Q: The target is a bacterial protein containing an FR-type FAD-binding domain. Its sequence, possibly a single domain, is: MSPKKLIGKVIFKENLVGKNYLVRISFDETLDFLPGQYTSLKVSEEGMRRSYSVASLPGEKSIDLLVDVTPMGVGSKYILGLKVGDMVEVLGFLGKFTIDPSLQYEAKHILFLATGTGIAPFKPMIEDLLYRKHYPEEVRLIWGMRHEEELYWLKEMDNINRDFDNFKFETVISKPSDDWPGFRGHVGDVVDDLRQDWSTTLVYLCGAPEMITEMELKLREKGVPEAHVFYEKYY

The binder is a nanobody, starting as: QLQLVESGGGLVQAGGSMRLSCAASGSIADYITGWHRQAPGKQRELVAAIVLEDTYYDDSVKGRFTISRDNTKNTVYLQMNSLKVEDTAVYYCARILDFFSTETNYWGQGTQVTVSS

Predicted starting complex, target first:
Amino acid sequence: MSPKKLIGKVIFKENLVGKNYLVRISFDETLDFLPGQYTSLKVSEEGMRRSYSVASLPGEKSIDLLVDVTPMGVGSKYILGLKVGDMVEVLGFLGKFTIDPSLQYEAKHILFLATGTGIAPFKPMIEDLLYRKHYPEEVRLIWGMRHEEELYWLKEMDNINRDFDNFKFETVISKPSDDWPGFRGHVGDVVDDLRQDWSTTLVYLCGAPEMITEMELKLREKGVPEAHVFYEKYY
Amino acid sequence: QLQLVESGGGLVQAGGSMRLSCAASGSIADYITGWHRQAPGKQRELVAAIVLEDTYYDDSVKGRFTISRDNTKNTVYLQMNSLKVEDTAVYYCARILDFFSTETNYWGQGTQVTVSS
Repeated sequence: MSPKKLIGKVIFKENLVGKNYLVRISFDETLDFLPGQYTSLKVSEEGMRRSYSVASLPGEKSIDLLVDVTPMGVGSKYILGLKVGDMVEVLGFLGKFTIDPSLQYEAKHILFLATGTGIAPFKPMIEDLLYRKHYPEEVRLIWGMRHEEELYWLKEMDNINRDFDNFKFETVISKPSDDWPGFRGHVGDVVDDLRQDWSTTLVYLCGAPEMITEMELKLREKGVPEAHVFYEKYY
Repeated sequence: QLQLVESGGGLVQAGGSMRLSCAASGSIADYITGWHRQAPGKQRELVAAIVLEDTYYDDSVKGRFTISRDNTKNTVYLQMNSLKVEDTAVYYCARILDFFSTETNYWGQGTQVTVSS
């Protein structure tokens, strides 16, 4: 499918936590994309681009972008300067980090491993699997963060967990406070506790390159077929 | 001020291969860059583009052409394999401001590719 130039209007901008912003952009048409795809946002008059995963479901007239402005580069400054009512140009929808229906049909487990804003493409992937496709097998999201106060969308994940017995959601914190009651460490530590048939598991990885490199090796050692592991790096 | 200089075009037999190069006078890393072509009597059409780390191809060249970019040399390449007579065109390198309008892009001078049967 060829990408389109889309002119949208910012209708919502919110600081979720720390340096993480949610930007909602509306358009004059219903948007047709696959969960996991991204947009290329024009972030300067000279045509500089930054890519952001679509953090919302297809089939609506708006999209959500989840943006970490920690780097304070051209993209970060562009996002920080946006106001409700501003017009933006995106090229969309791009990328192949999507769930192959033939693999989905055969899988008994779909495992999503995220760090930081790597949760962005997974939110609509999980919502599509469960609310729209009624995927009957296990869906699990493991989300790693450095500090527990950096977490967001916990209510959204709790709602999905409440609505679906086959959805599991875990957070893991690498630098928690002393009284953090949950998992401590990294995404791989939670994966080590899982007991399942790895030959029928699909794995999607999104986040820090270090997490992806570590998990590729670990999943191979567990016997996950290489053709069942997919990733998108966030820098 | 940006200049784009294509090289590598010429005559090639059908089934053959050719590599085009495009040297930019400034940075291209943060921009959409790519190749368009214009056959005689036709409009200029997008052939391939790089959007950061992802690539796009027109259906007519998918599987035969490969776009790549070396950001340290400010150079974009088009590897063309299994060439067909219908690939005959002037090929233009672009820093693409608008995927769908040729009027706003930064263009090179073009390099002729002729595929003979």

Where does it sit?

A: Against strands carrying target K4, K5, Y38, R49, R50 and L91, and loops carrying P3, E46 to M48, L94 and G95. Numbering is sequential along each chain, not an antibody scheme. All structures and effects here come from computation, not experiment.

Q: Does the binder swap L52A, in CDR2, help or harm binding?

A: It is predicted to help. L52 only grazes target S51, whereas alanine rests against target Y38, so a small side chain probably fits better. This mutant becomes the working design.

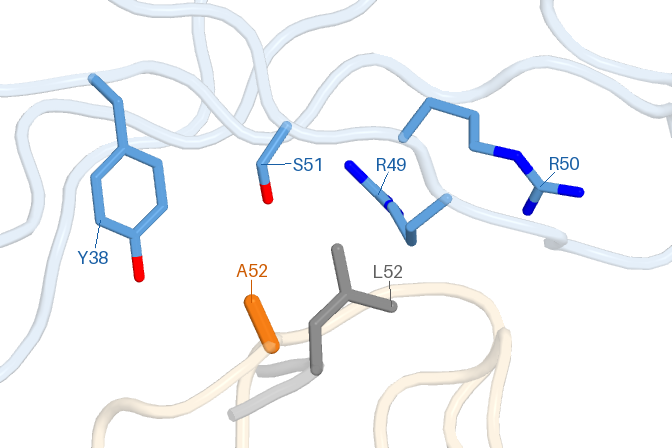
L52A near target Y38, R49, R50 and S51, with the old side chain gray, the new one orange and target residues blue. Each close-up shows one of several predicted models, with close polar atoms joined by dashes; the description keeps to bonds found in a majority of the models.

Q: Would Y57W, also in CDR2, make a stronger or weaker candidate?

A: Neither; it is modelled as about equivalent. Neither ring keeps a steady contact with the target, and Y57 stays.

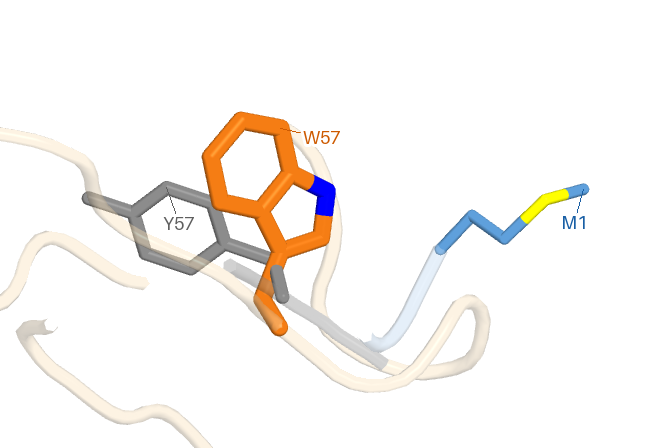
Y57W with target M1.

Q: Does D98N, in CDR3, weaken the interaction?

A: Yes, greatly, in the prediction. D98 forms a salt bridge with target K5, and the mutant cannot be placed reliably. Asparagine is similar in shape but neutral, which suggests the charge matters. D98 stays.

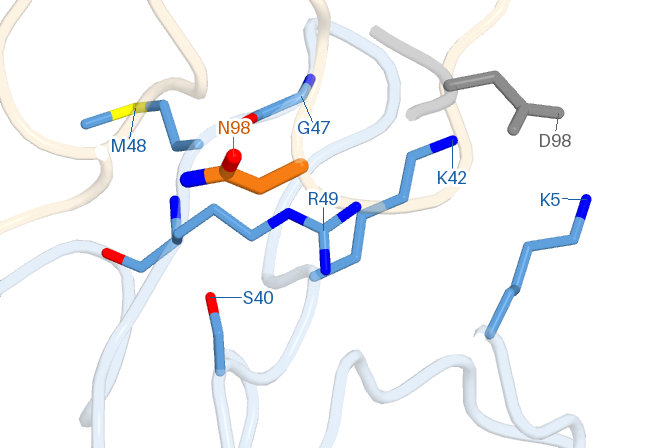
D98N laid onto the earlier pose, near target K5, K42 and R49.

Q: Is D30M, in CDR1, a gain, a loss or neutral?

A: A large predicted loss. Methionine keeps the packing on target M48 and the backbone hydrogen bond with R49, but merely leans on R50, where aspartate makes a salt bridge. Losing that charge pair is the likely cost, and D30 stays.

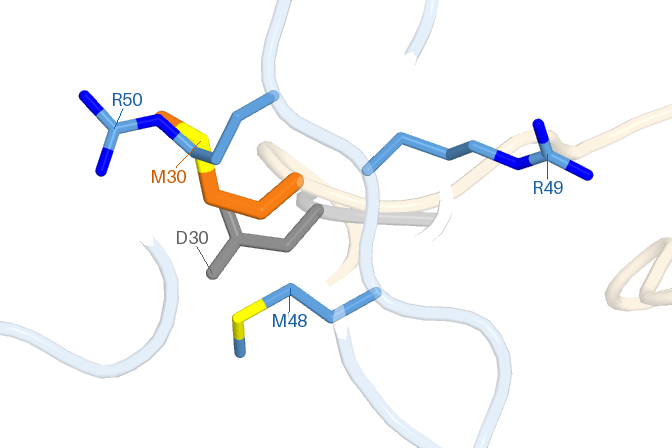
D30M beside target M48, R49 and R50.

Q: Does Y31D, next door, help or harm?

A: It is expected to harm binding badly. Y31 lies against target E46, G47 and M48, and the mutant has no dependable pose. Aspartate removes the broad ring and may also repel E46. The swap is dropped.

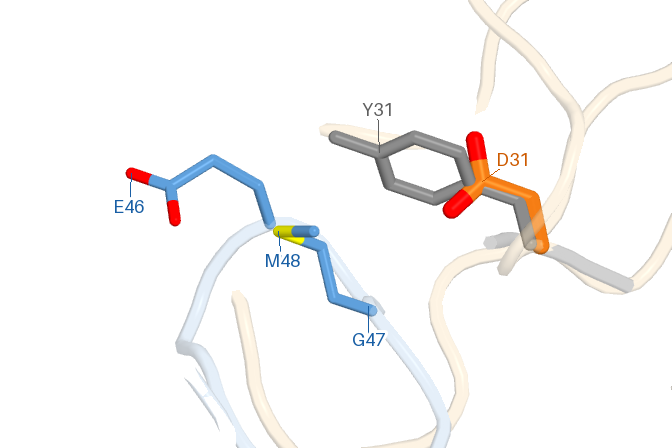
Y31D laid onto the earlier pose, beside target E46, G47 and M48.

Q: Would D30V+V51Q+D54Q be stronger or weaker?

A: Far weaker, by prediction, with no reliable placement. Besides D30's salt bridge, it disturbs CDR2, where V51 packs against target L91 and D54 hydrogen-bonds to target Y38 and the G95 backbone. The swaps' effects cannot be separated, and none is kept.

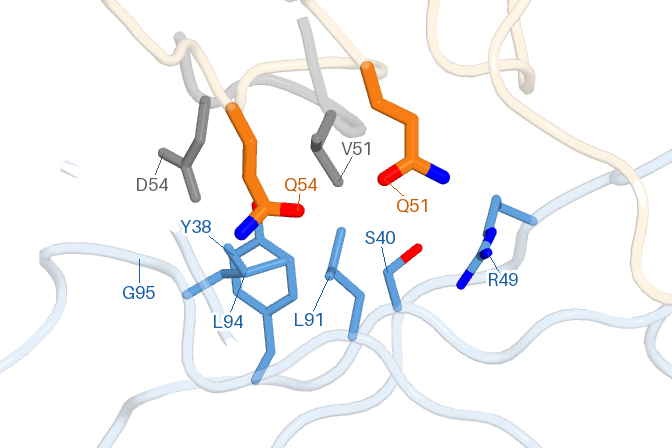
D54Q and V51Q laid onto the earlier pose, near target Y38, L91, L94 and G95.

Q: Does Y31V+A52R+F100V weaken the interaction?

A: Yes, the modelled interaction is far weaker, and the pose shifts. Binder positions 31 and 52 lose their steady contacts. In CDR3, F100 lies against target K4, K5 and L91, while valine instead meets Y235 and hydrogen-bonds through its backbone to R50. Binder D30, Y56 and F99 also lose packing. No single swap can be blamed, and all are dropped.

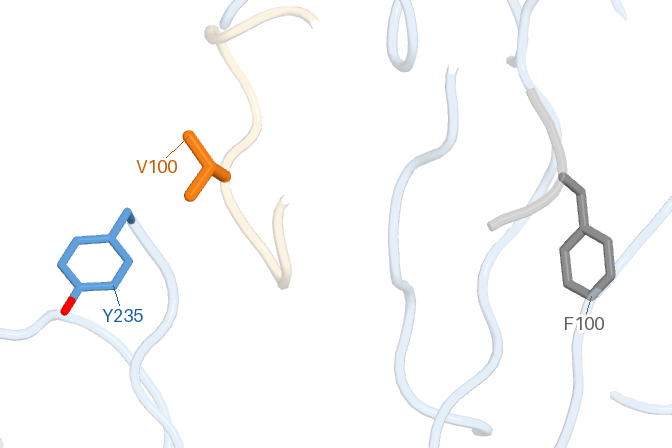
F100V near target Y235, with the old binder laid onto the new pose.

Q: Gain, loss or neutral for I32D+D54M+Y56E?

A: A large computed loss, leaving the pose uncertain. In the working design, CDR1's I32 rests on target R49, and CDR2's Y56 on target M1, P3 and L94. Charging both packing residues while removing D54's hydrogen-bonding group plausibly costs too much, though each swap's share is unknown. None carries forward.

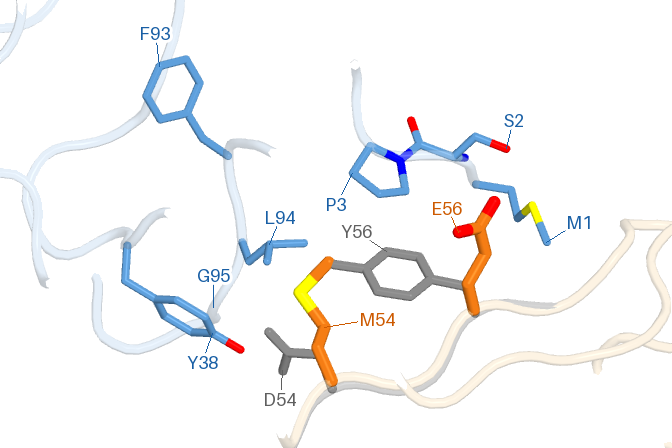
D54M and Y56E laid onto the earlier pose, near target P3, Y38, L94 and G95.

Q: Does L97F, in CDR3, help or harm?

A: It harms predicted binding. Leucine brushes target K42, E45, E46, G47 and R49, while phenylalanine presses against K42, E46 and G47. The added packing does not explain the decline. L97 stays.

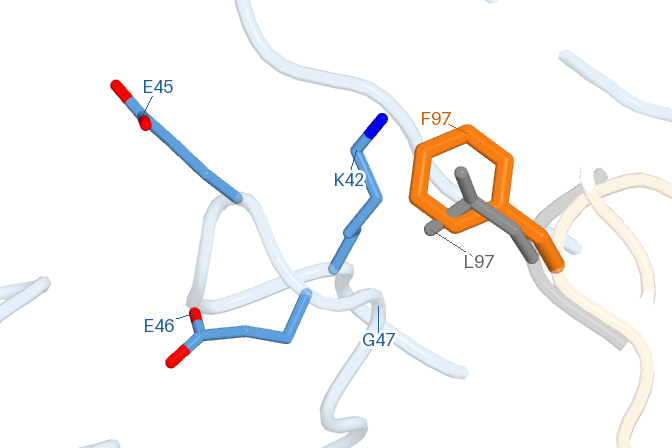
L97F beside target K42, E45, E46 and G47.

Q: Would F99L, in the same loop, be stronger or weaker?

A: Stronger, the prediction suggests. Phenylalanine contacts target S2, P3 and L91, and leucine keeps only L91. However, binder L97 gains a backbone hydrogen bond to target R49, and binder D98 packs against target K5. Perhaps the smaller side chain lets CDR3 settle. F99L joins the working design.

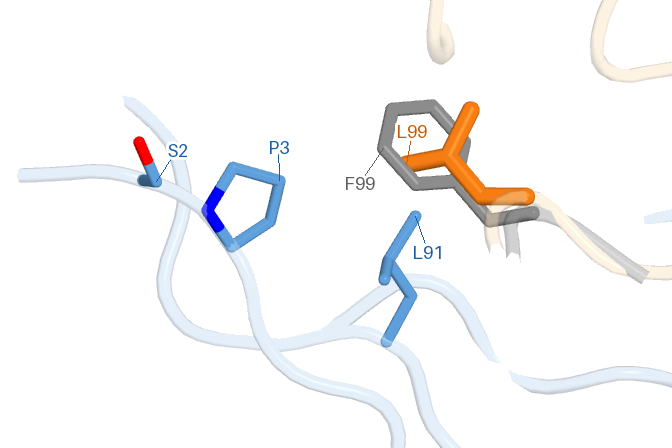
F99L beside target S2, P3 and L91.

Q: Does D30E weaken the interaction?

A: No, the computed interaction is essentially unaffected. Glutamate keeps the same contacts, including the salt bridge with target R50, so either acid seems to serve. D30 stays.

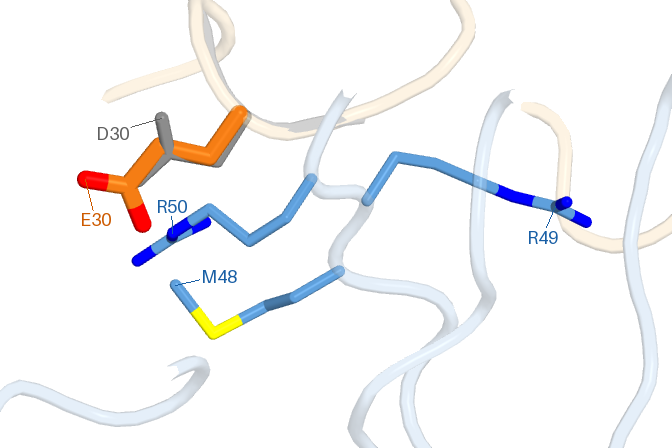
D30E beside target M48, R49 and R50.

Q: How would you label I32Y: gain, loss or neutral?

A: A large predicted loss. Isoleucine sits against target R49, and the mutant finds no convincing pose. The ring may be too bulky for that space. I32 stays.

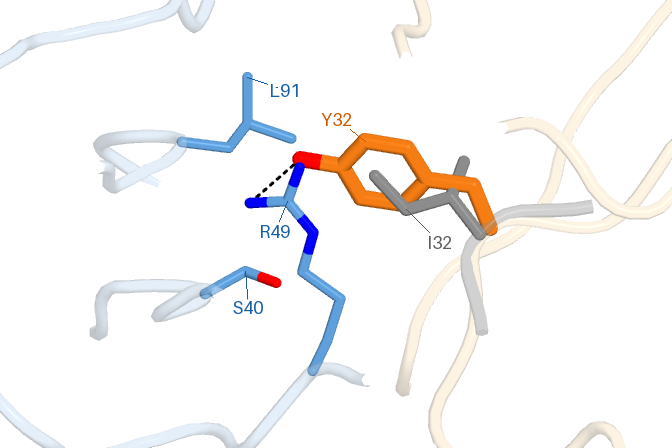
I32Y laid onto the earlier pose, near target S40, R49 and L91.

Q: Does Y31F+Y56V+T104G help or harm?

A: It helps, as modelled. F31 covers target E46, G47 and M48 as tyrosine does. V56 keeps target P3 but gives up L94, which binder D54 now contacts. Position 104, in CDR3, has no lasting target contact either way. No swap earns the credit alone, and all three enter the working design.

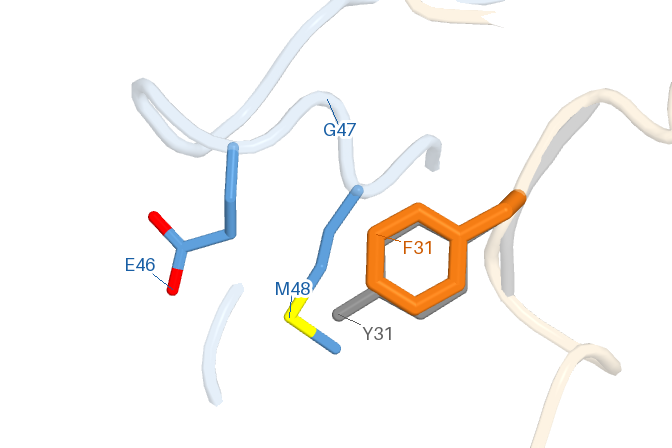
Y31F beside target E46, G47 and M48.

Q: Would F31A be stronger or weaker?

A: Much weaker, by prediction. Alanine only skims target G47, and binder L97 loses its hydrogen bond to target R49. A new hydrogen bond from binder R95 to the target E46 backbone apparently cannot replace the ring's packing. F31 stays.

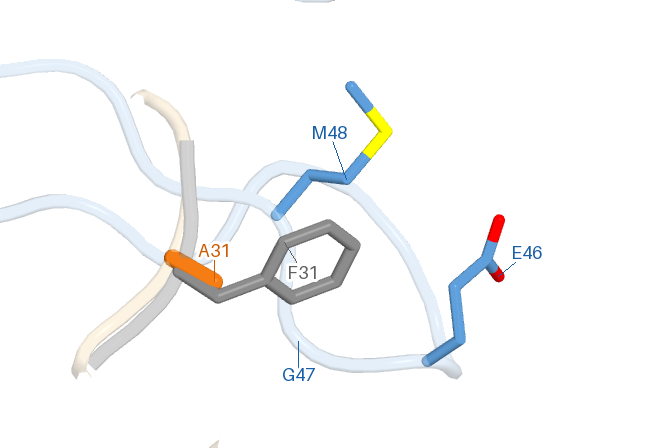
F31A beside target E46, G47 and M48.

Q: Does D30K weaken the interaction?

A: Yes, it is predicted to. Lysine keeps the contacts with target M48 and R49 but loses the R50 salt bridge, again suggesting that an acid belongs here. The contacts do not explain why methionine costs more than reversing the charge. D30 stays.

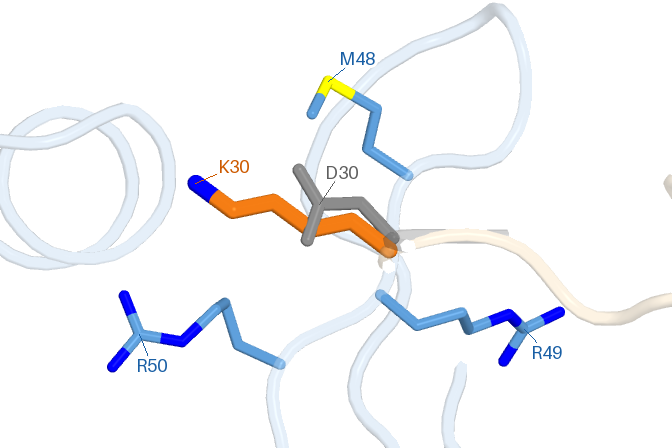
D30K beside target M48, R49 and R50.

Q: Is A52V a gain, a loss or neutral?

A: A computed loss. Valine gives up alanine's packing against target Y38 and only grazes R49 and S51. Like leucine, it seems too large to sit well, so A52 stays.

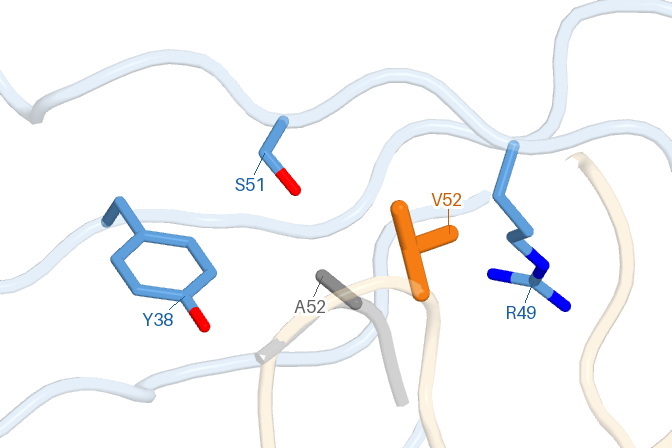
A52V near target Y38, R49 and S51.

Q: Which design comes out best overall?

A: The one carrying Y31F+L52A+Y56V+F99L+T104G, which is predicted to be far better than the start and has a confidently modelled interface. Its sequence is: QLQLVESGGGLVQAGGSMRLSCAASGSIADFITGWHRQAPGKQRELVAAIVAEDTVYDDSVKGRFTISRDNTKNTVYLQMNSLKVEDTAVYYCARILDLFSTEGNYWGQGTQVTVSS

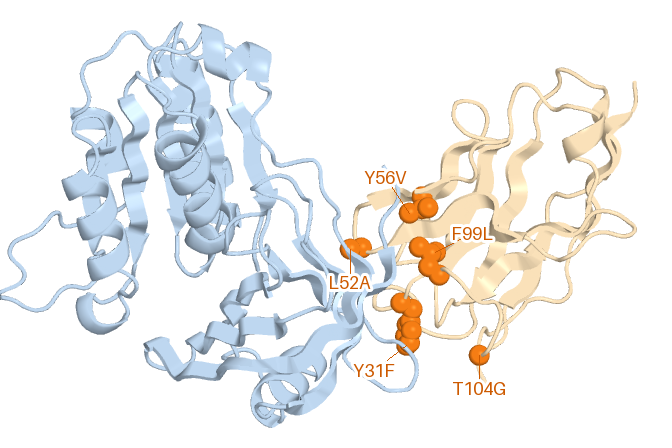
The whole final complex, with the target pale blue, the binder pale orange and side chains that differ from the start as orange spheres.

Q: What does this target want from a binder?

A: The predictions favor acids facing its basic residues: aspartate or glutamate at binder position 30 for target R50, and aspartate at 98 for target K5. They also favor an aromatic ring at 31 over the target's E46 to M48 loop, isoleucine at 32 against R49, a small alanine at 52 against Y38, and leucine at 99 against L91.

Binder V51, D54, V56 and F100 complete the modelled interface, with D54 supplying hydrogen bonds and the others nonpolar packing. These positions change only in combined mutants, so their individual needs are less certain.

The predictions argue against removing the negative charge at 30 or 98, stripping the ring from 31, or adding bulk at 32, 52 or 97.